# Side-chain changes in a minibinder directed at a Methylococcus conserved domain protein

An exposed leucine with aspartates beside it typified the chosen site on the target, a conserved domain protein from Methylococcus (possibly a single domain of it). The starting design, a 94-residue minibinder, met this mixed nonpolar and charged surface mainly through helices 3 and 4.

Target sequence: MKIKLLAGAALGISLAAAADDPARCYNIRDPDLRNACLADTRGDKSRCYSIQDPDAKQLCLARLTGDKSRCYNVRDKDLRAACLAGMGR

Starting binder sequence: QAFFAGSSPAQQRAARRLLRRLARLPPSERRARFLEELERDPDLKRFFDSATRLLFLAKAKRRKEPRTPEQIARDTSDRYDIMWALVESYLAQQ

Computed backbone of the complex, before any changes:
């Protein structure tokens, strides 16, 4: 008679592992997106410089500094246009 | 605040109303309520996603092959985790 142990243990472990964690950015597997998350949550633009993708780096910096001129460093023209539109005036 | 750059005043007001409501909830209930509100209001979802949307697009343009369903699910989960991390950080500062 195999009764309750297996089901209860599996559910308990899974639910406990899903609890909210203030270090939520470290759950992100992509290092560029993780660094952008850390930059945004801490207001720390130095994390943007750790981003390897050149357009993602400049988009991070533009957003953190509020500096529209950073959008012009974005090489992809569609992303550059979106950067400028998102910064408003 | 990083949330508010490049958005309309109406979006900013709606987002601030949601953040104030979340601040009145017990901390353990805030994430679930946040996600429910975003599912109900696409404009709010777009506002909170604005922090990461261009970064995801930049990464997508570098991708050589279509994403698998697993990668799509992981990217979706990551976007919500980033949106929540920003909200959580903001609420902790208040």
């Amino acid at each position: 008679m195999k009764i309750k142990l297996l089901a209860g243990a599996a559910l308990g472990i899974s639910l406990a592992a899903a609890a909210d964690d203030p270090a939520r950015c470290y759950n992100i597997r992509d290092p560029d997106l993780r660094n952008a998350c850390l930059a945004d949550t801490r207001g720390d633009k130095s994390r943007c410089y750790s981003i390897q993708d050149p357009d993602a780096k400049q988009l991070c910096l533009a957003r953190l500094t509020g500096d529209k001129s950073r959008c012009y460093n974005v090489r992809d023209k569609d992303l550059r246009a979106a950067c400028l539109a998102g910064m408003g005036r | 605040q990083a949330f508010f750059a490049g958005s309309s005043p109406a979006q900013q007001r709606a987002a601030r109303r949601l953040l104030r409501r979340l601040a009145r909830l017990p901390p353990s209930e805030r994430r679930a309520r946040f996600l429910e509100e975003l599912e109900r209001d696409p404009d709010l979802k777009r506002f909170f996603d604005s922090a990461t949307r261009l970064l995801f697009l930049a990464k997508a343009k570098r991708r050589k092959e279509p994403r698998t369903p697993e990668q799509i699910a992981r990217d979706t989960s990551d976007r919500y985790d980033i949106m929540w991390a920003l909200v959580e950080s903001y609420l902790a500062q208040q």

All structures and outcomes described here were computed, and none was measured. Each trial mutated the parent, meaning the best design up to that point, and was compared with it. Residues belong to the binder unless attributed to the target.

## Trial 1. Position 59

The mutation p.Lys59Pro, in helix 3, was predicted to impair binding severely. Lys59 had formed salt bridges with target Asp30 and Asp32, whereas the variant could not be placed reliably on the target. Proline lacks both the charge and a backbone amide hydrogen, so it may also have disrupted the helix.

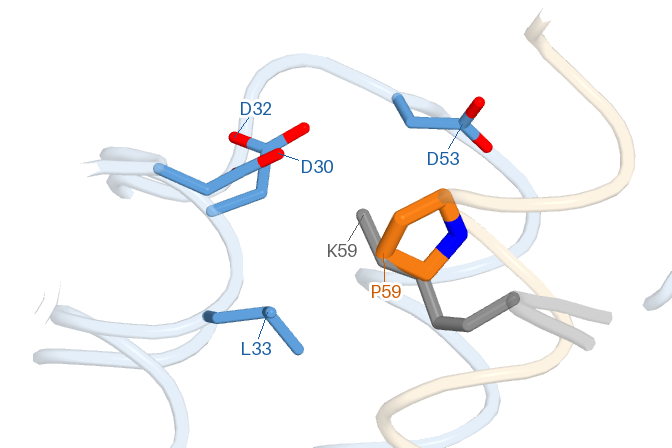
The p.Lys59Pro site with target Asp30, Asp32, Leu33 and Asp53, with the old side chain gray, the new one orange and target residues blue, as in all close-ups. Only one of the repeated predictions is pictured each time, with dashes for its possible hydrogen bonds; only those that persist from model to model count as bonds in the text.

## Trial 2. Position 54

With p.Leu54Phe, also in helix 3, the design was far less likely to bind, by the model. Leu54 had rested against target Leu59, Ala82 and Cys83, and no dependable arrangement emerged with phenylalanine. A rigid aromatic ring was probably too bulky for this nonpolar patch.

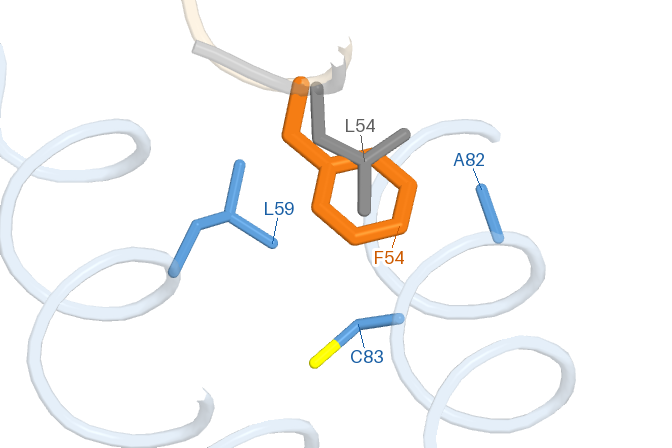
The p.Leu54Phe site with target Leu59, Ala82 and Cys83.

## Trial 3. Position 58

The helix 3 mutation p.Ala58Val was predicted to improve binding greatly. Alanine had touched only target Ala56, while valine also reached target Leu79, suggesting that its extra methyl groups filled a nonpolar gap. Nearby, Lys61 gained packing against target Asp78, Arg62 gained a salt bridge to target Asp55 but lost packing against target Asp53, and Lys59 lost contact with target Asp32. This variant became the parent.

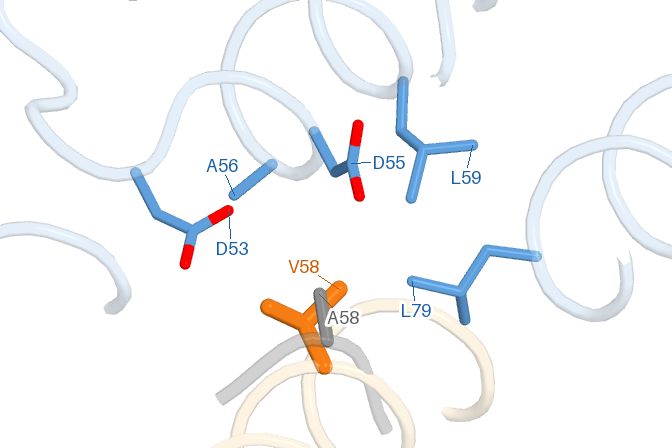
The p.Ala58Val site with target Ala56, Leu59 and Leu79.

## Trial 4. Position 78

In helix 4, p.Asp78Tyr was predicted to be very harmful. Asp78 had lain against target Ile28, but the variant's position on the target was uncertain. The space beside that target loop may have suited only a short side chain.

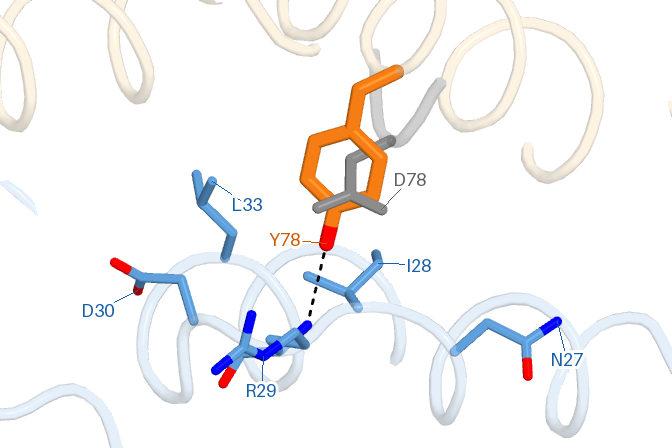
The p.Asp78Tyr site with target Ile28, Arg29 and Asp30.

## Trial 5. Positions 5, 78 and 84

A design combining p.Ala5His, p.Asp78Phe and p.Trp84Glu was predicted to bind far worse. Ala5, in the N-terminal loop, had grazed target Gly86 and Met87, while Asp78 and Trp84 in helix 4 had met target Ile28 and Arg24, respectively. No convincing complex was obtained. The result was consistent with poor tolerance of a ring at position 78, although no mutation was isolated.

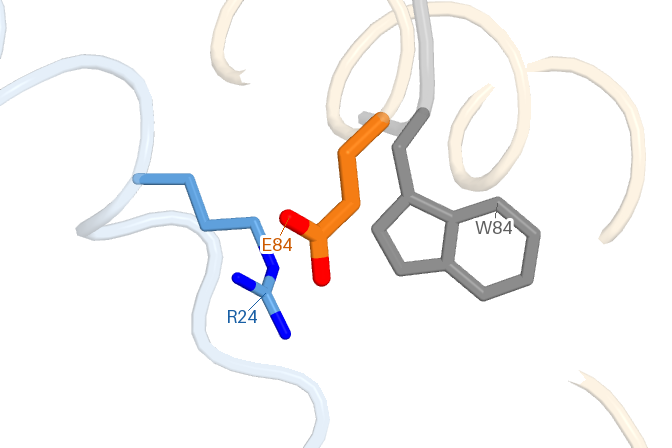
The p.Trp84Glu site with target Arg24, the variant overlaid on the parent's pose.

## Trial 6. Position 65

The mutation p.Glu65Lys was predicted to be harmless but brought no gain, so the parent was retained. In the loop between helices 3 and 4, neither side chain made lasting contact with the target, which probably explained why reversing the charge mattered so little.

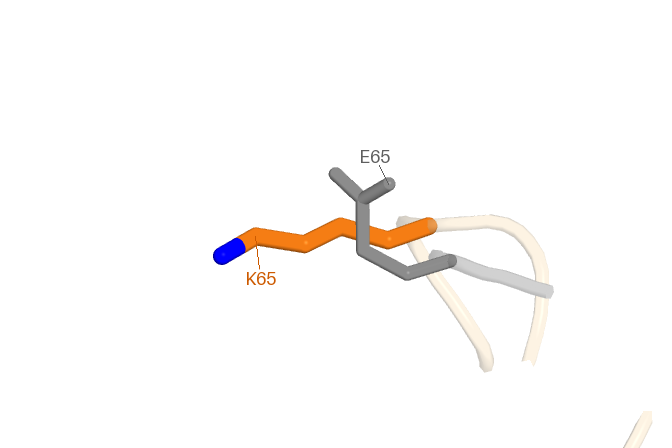
The p.Glu65Lys site, with no target residue near enough to draw.

## Trial 7. Positions 85, 86 and 88

Together, p.Ala85Val, p.Leu86Phe and p.Glu88Ile in helix 4 were predicted to impair binding greatly. Val85 packed against target Arg24, Cys37 and Thr41, where alanine had made little contact. Phe86 kept target Asp40 but lost target Thr41. Ile88 lay against target Ala17, Asp20 and Asp21, giving up glutamate's salt bridge to target Arg24. Crowding or the lost charge pairing may have outweighed the added packing.

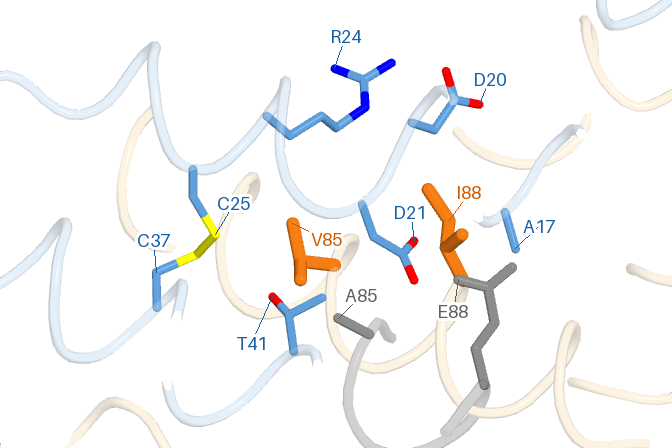
The p.Ala85Val and p.Glu88Ile sites with target Asp20, Asp21, Arg24, Cys37 and Thr41.

## Trial 8. Position 4

Predicted binding was essentially unchanged by p.Phe4Leu in the N-terminal loop. Neither residue engaged the target consistently. The binder shifted and Phe3 came to touch target Leu6, without evident benefit, and the mutation was not kept.

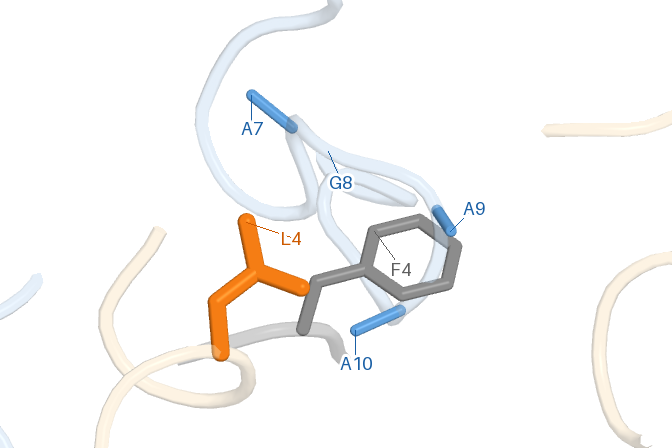
The p.Phe4Leu site with target Ala7, Gly8, Ala9 and Ala10, the parent overlaid on the new pose.

## Trial 9. Positions 58, 85 and 89

The combination of p.Val58Ile, p.Ala85Pro and p.Ser89Val left the design much less likely to bind, by the model. Val58 had contacted target Ala56 and Leu79, Ala85 had skimmed target Cys37 and Thr41, and Ser89 had hydrogen-bonded to the backbone of that threonine. The variant had no reliable placement. Overfilling at position 58, a proline within helix 4 and loss of the serine hydroxyl were all plausible causes.

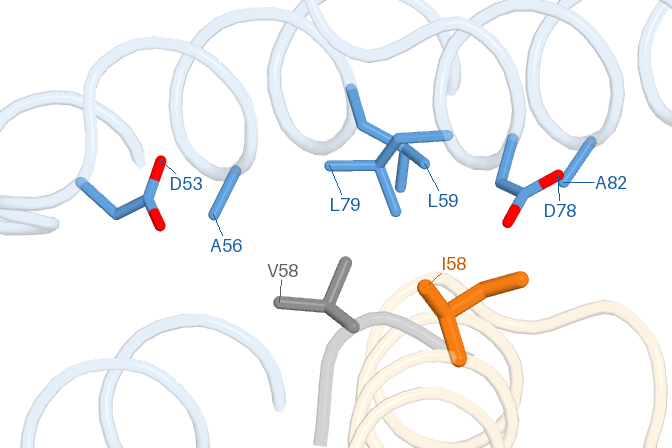
The p.Val58Ile site with target Ala56, Leu59 and Leu79.

## Trial 10. Positions 31, 57 and 88

The mutations p.Arg31Tyr, p.Leu57Gln and p.Glu88Met, in helices 2, 3 and 4, were predicted to be jointly neutral and were not retained. Tyr31 removed a positive charge near target Arg24, and Gln57 only brushed target Leu79, where leucine had packed. Met88 touched target Asp21, losing glutamate's salt bridge to target Arg24 and its like-charge approach to target Asp20. Asp81 paired with target Arg24 instead, perhaps compensating.

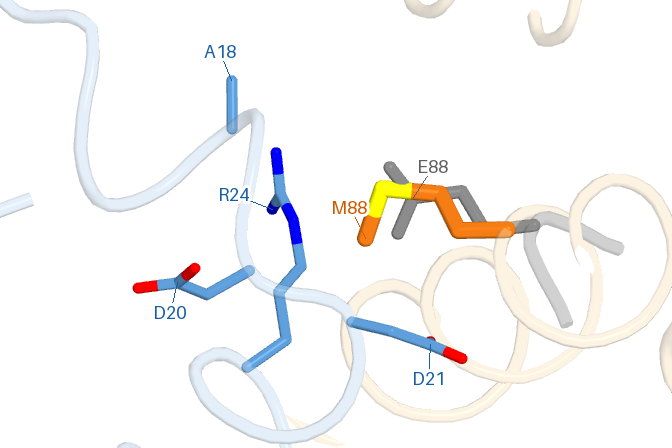
The p.Glu88Met site with target Asp20, Asp21 and Arg24.

## Trial 11. Position 31

On its own, p.Arg31Thr in helix 2 was predicted to be harmful. Threonine removed the like charge near target Arg24 and made no persistent target contact, while Lys61 lost its packing against target Asp76 and Asp78. The local contacts did not explain the result, since relieving repulsion would ordinarily help.

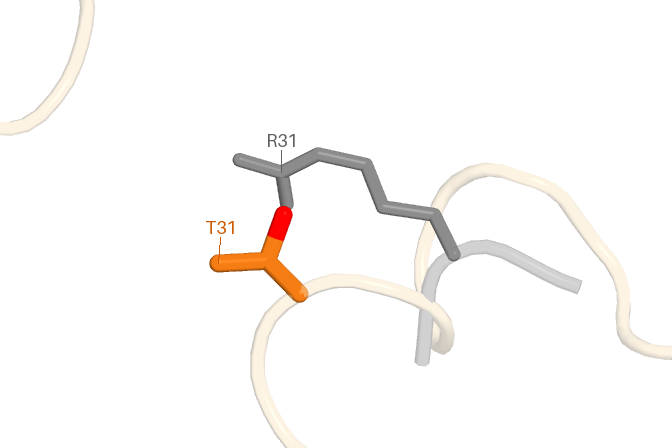
The p.Arg31Thr site, the parent overlaid on the new pose, with no target residue near enough to draw.

## Trial 12. Position 62

The design carrying p.Arg62Pro was predicted to bind much worse. Arg62 had formed salt bridges from helix 3 to target Asp53 and Asp55, and the variant yielded no trustworthy complex. As at position 59, lost charge pairing and helix distortion could both have contributed.

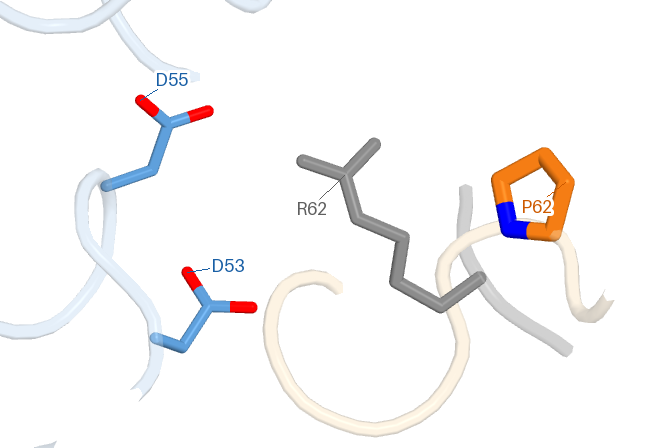
The p.Arg62Pro site with target Asp53 and Asp55.

## Trial 13. Position 5

The loop mutation p.Ala5Trp left the design about as likely to bind, by the model, and was not carried forward. Where alanine had scarcely reached the target, tryptophan lay across target Ala62, Arg63, Cys83, Gly86 and Met87, and Ala2 gained contact with target Asp40. The contacts did not explain why this broader footprint brought no advantage.

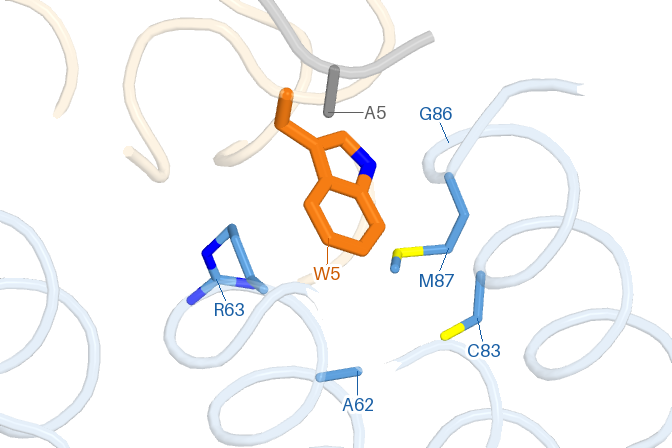
The p.Ala5Trp site with target Ala62, Arg63, Cys83, Gly86 and Met87.

## Trial 14. Positions 1, 74 and 82

Jointly, p.Gln1Asn, p.Arg74Gln and p.Ile82Tyr were predicted to be helpful. The N-terminal residue remained free of stable target contact. In helix 4, Gln74 preserved packing against target Arg29 without arginine's like charge. Tyr82 kept isoleucine's contacts with target Ile28 and Cys37 and extended to target Ala36 and Asp40, hydrogen-bonding to the alanine's backbone and to the aspartate.

Asp78 also gained hydrogen bonds to the backbone of target Arg29 and Asp30, while Leu86 lost contact with target Thr41. Reduced repulsion and new hydrogen bonding were both plausible contributors, but their effects could not be separated. This variant became the parent.

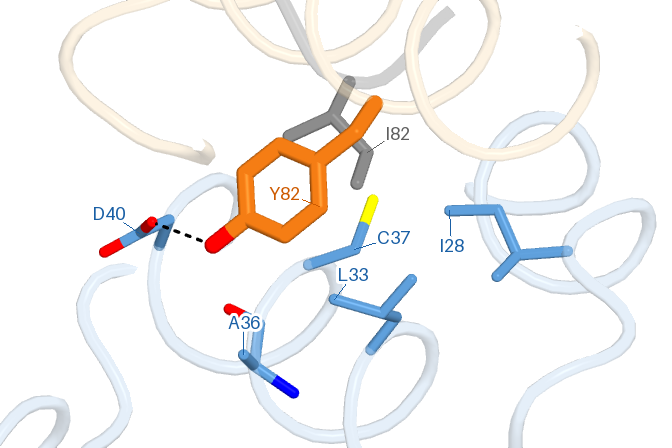
The p.Ile82Tyr site with target Ile28, Ala36, Cys37 and Asp40.

## Trial 15. Positions 2, 56 and 86

The set p.Ala2Tyr, p.Phe56Val and p.Leu86Asp was predicted to impair binding. The binder shifted, with loop position 2 losing contact with target Arg63 and position 56, in helix 3, no longer reaching target Leu33. Asp86 formed a salt bridge with target Arg63 but placed a negative charge beside target Asp40, where leucine had packed. Lost packing and repulsion may have outweighed the new bridge.

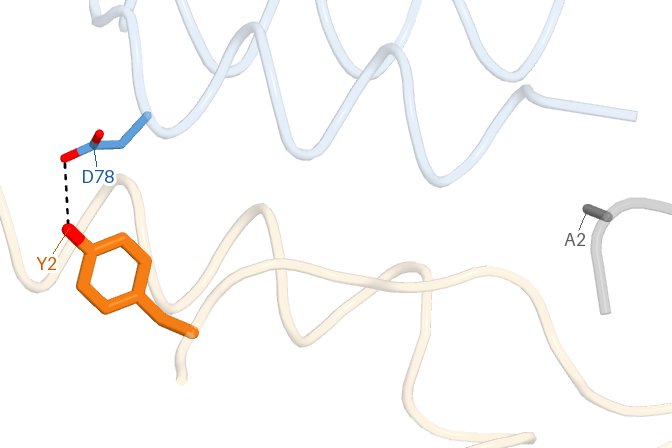
The p.Ala2Tyr site with target Asp78, the parent overlaid on the new pose.

## Trial 16. Positions 54, 61 and 78

Introducing p.Leu54Asn, p.Lys61Glu and p.Asp78Pro was predicted to be severely harmful. Leu54 had covered target Leu59 and Ala82, Lys61 had paired with target Asp76 and Asp78, and the binder's own Asp78 had hydrogen-bonded to the target backbone. The variant could not be positioned with confidence. A polar group on a nonpolar patch, an acid facing acids or a helical proline could each have been responsible.

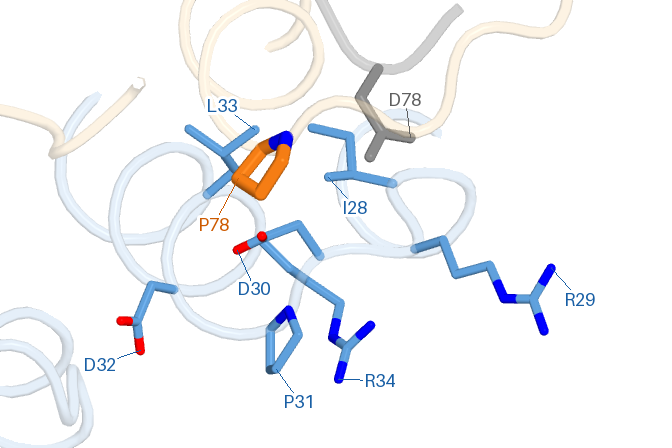
The p.Asp78Pro site with target Ile28, Arg29 and Asp30, the variant overlaid on the parent's pose.

## Trial 17. Position 84

With p.Trp84Ala in helix 4, the design was predicted to bind far worse. Both residues touched target Arg24, so a lost partner did not account for the result. The broad indole ring probably offered arginine more surface, and possibly a cation–π interaction, although it might also have supported the binder's fold.

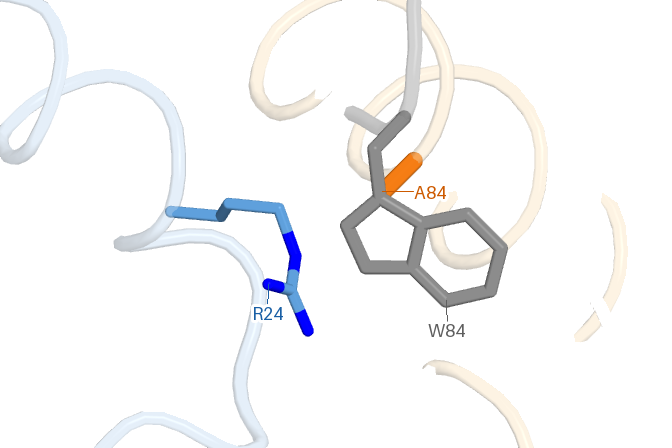
The p.Trp84Ala site with target Arg24.

## Trial 18. Positions 62, 74 and 82

By the model, p.Arg62Lys, p.Gln74Tyr and p.Tyr82Lys together made binding far less likely. In the parent, Arg62 had paired with target Asp53 and Asp55, Gln74 had met target Arg29, and Tyr82 had spanned target Ile28, Ala36, Cys37 and Asp40. No credible complex emerged. Lysine may have replaced the tyrosine ring or arginine's forked tip poorly, and Tyr74 may have added unwelcome bulk.

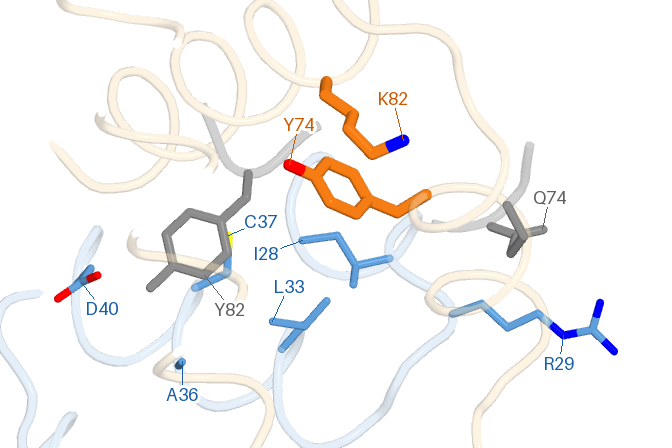
The p.Tyr82Lys and p.Gln74Tyr sites with target Ile28, Arg29, Ala36 and Asp40, the variant overlaid on the parent's pose.

## Trial 19. Position 81

The helix 4 mutation p.Asp81Asn was predicted to be neither helpful nor harmful, and the parent was kept. Both side chains made only glancing contact with target Arg24, Asn27 and Ile28, suggesting that the charge was dispensable in this parent.

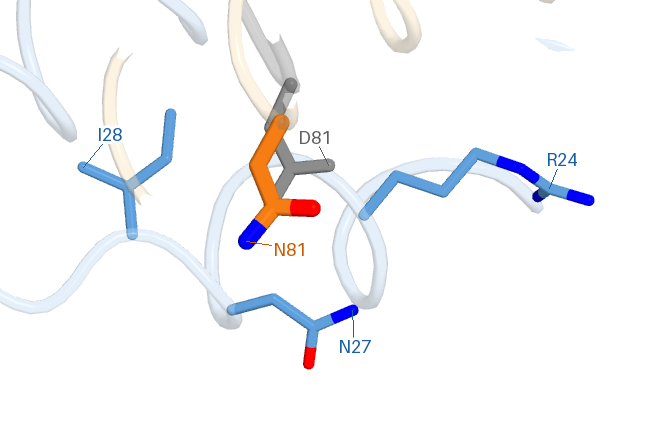
The p.Asp81Asn site with target Arg24, Asn27 and Ile28.

## The resulting design and the target's preferences

The best design arose in trial 14 and carried p.Gln1Asn, p.Ala58Val, p.Arg74Gln and p.Ile82Tyr. It was predicted to bind far better than the starting design, with a confidently modelled interface.

Final binder sequence: NAFFAGSSPAQQRAARRLLRRLARLPPSERRARFLEELERDPDLKRFFDSATRLLFLVKAKRRKEPRTPEQIAQDTSDRYDYMWALVESYLAQQ

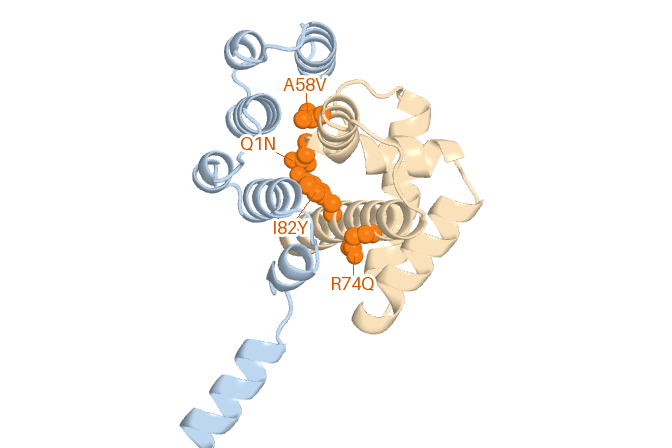
The whole final complex, with the target pale blue, the binder pale orange and side chains that differ from the start as orange spheres.

On helix 3, the predictions favored closely fitted nonpolar residues bordered by positive charges. Valine at position 58, against target Ala56 and Leu79, was the only individually isolated improvement, and position 54 favored leucine over phenylalanine. Leu55 and Phe56 covered target Leu33, while Lys59, Lys61 and Arg62 paired with the surrounding target aspartates.

On helix 4, the predictions favored a large aromatic residue at position 84 against target Arg24 and a short aspartate at position 78 beside the target loop. Neutral Gln74 and hydrogen-bonding Tyr82 were favored as part of a combination. Leu86, Glu88 and Ser89 completed this face with packing, a salt bridge and a hydrogen bond, respectively.

The predictions disfavored designs with proline in either interface helix or rings at positions 54 and 78, as well as threonine at position 31. Acids facing target aspartates also fared poorly, though they were introduced only alongside other mutations. Added contact alone, as at position 5, was not enough to improve predicted binding.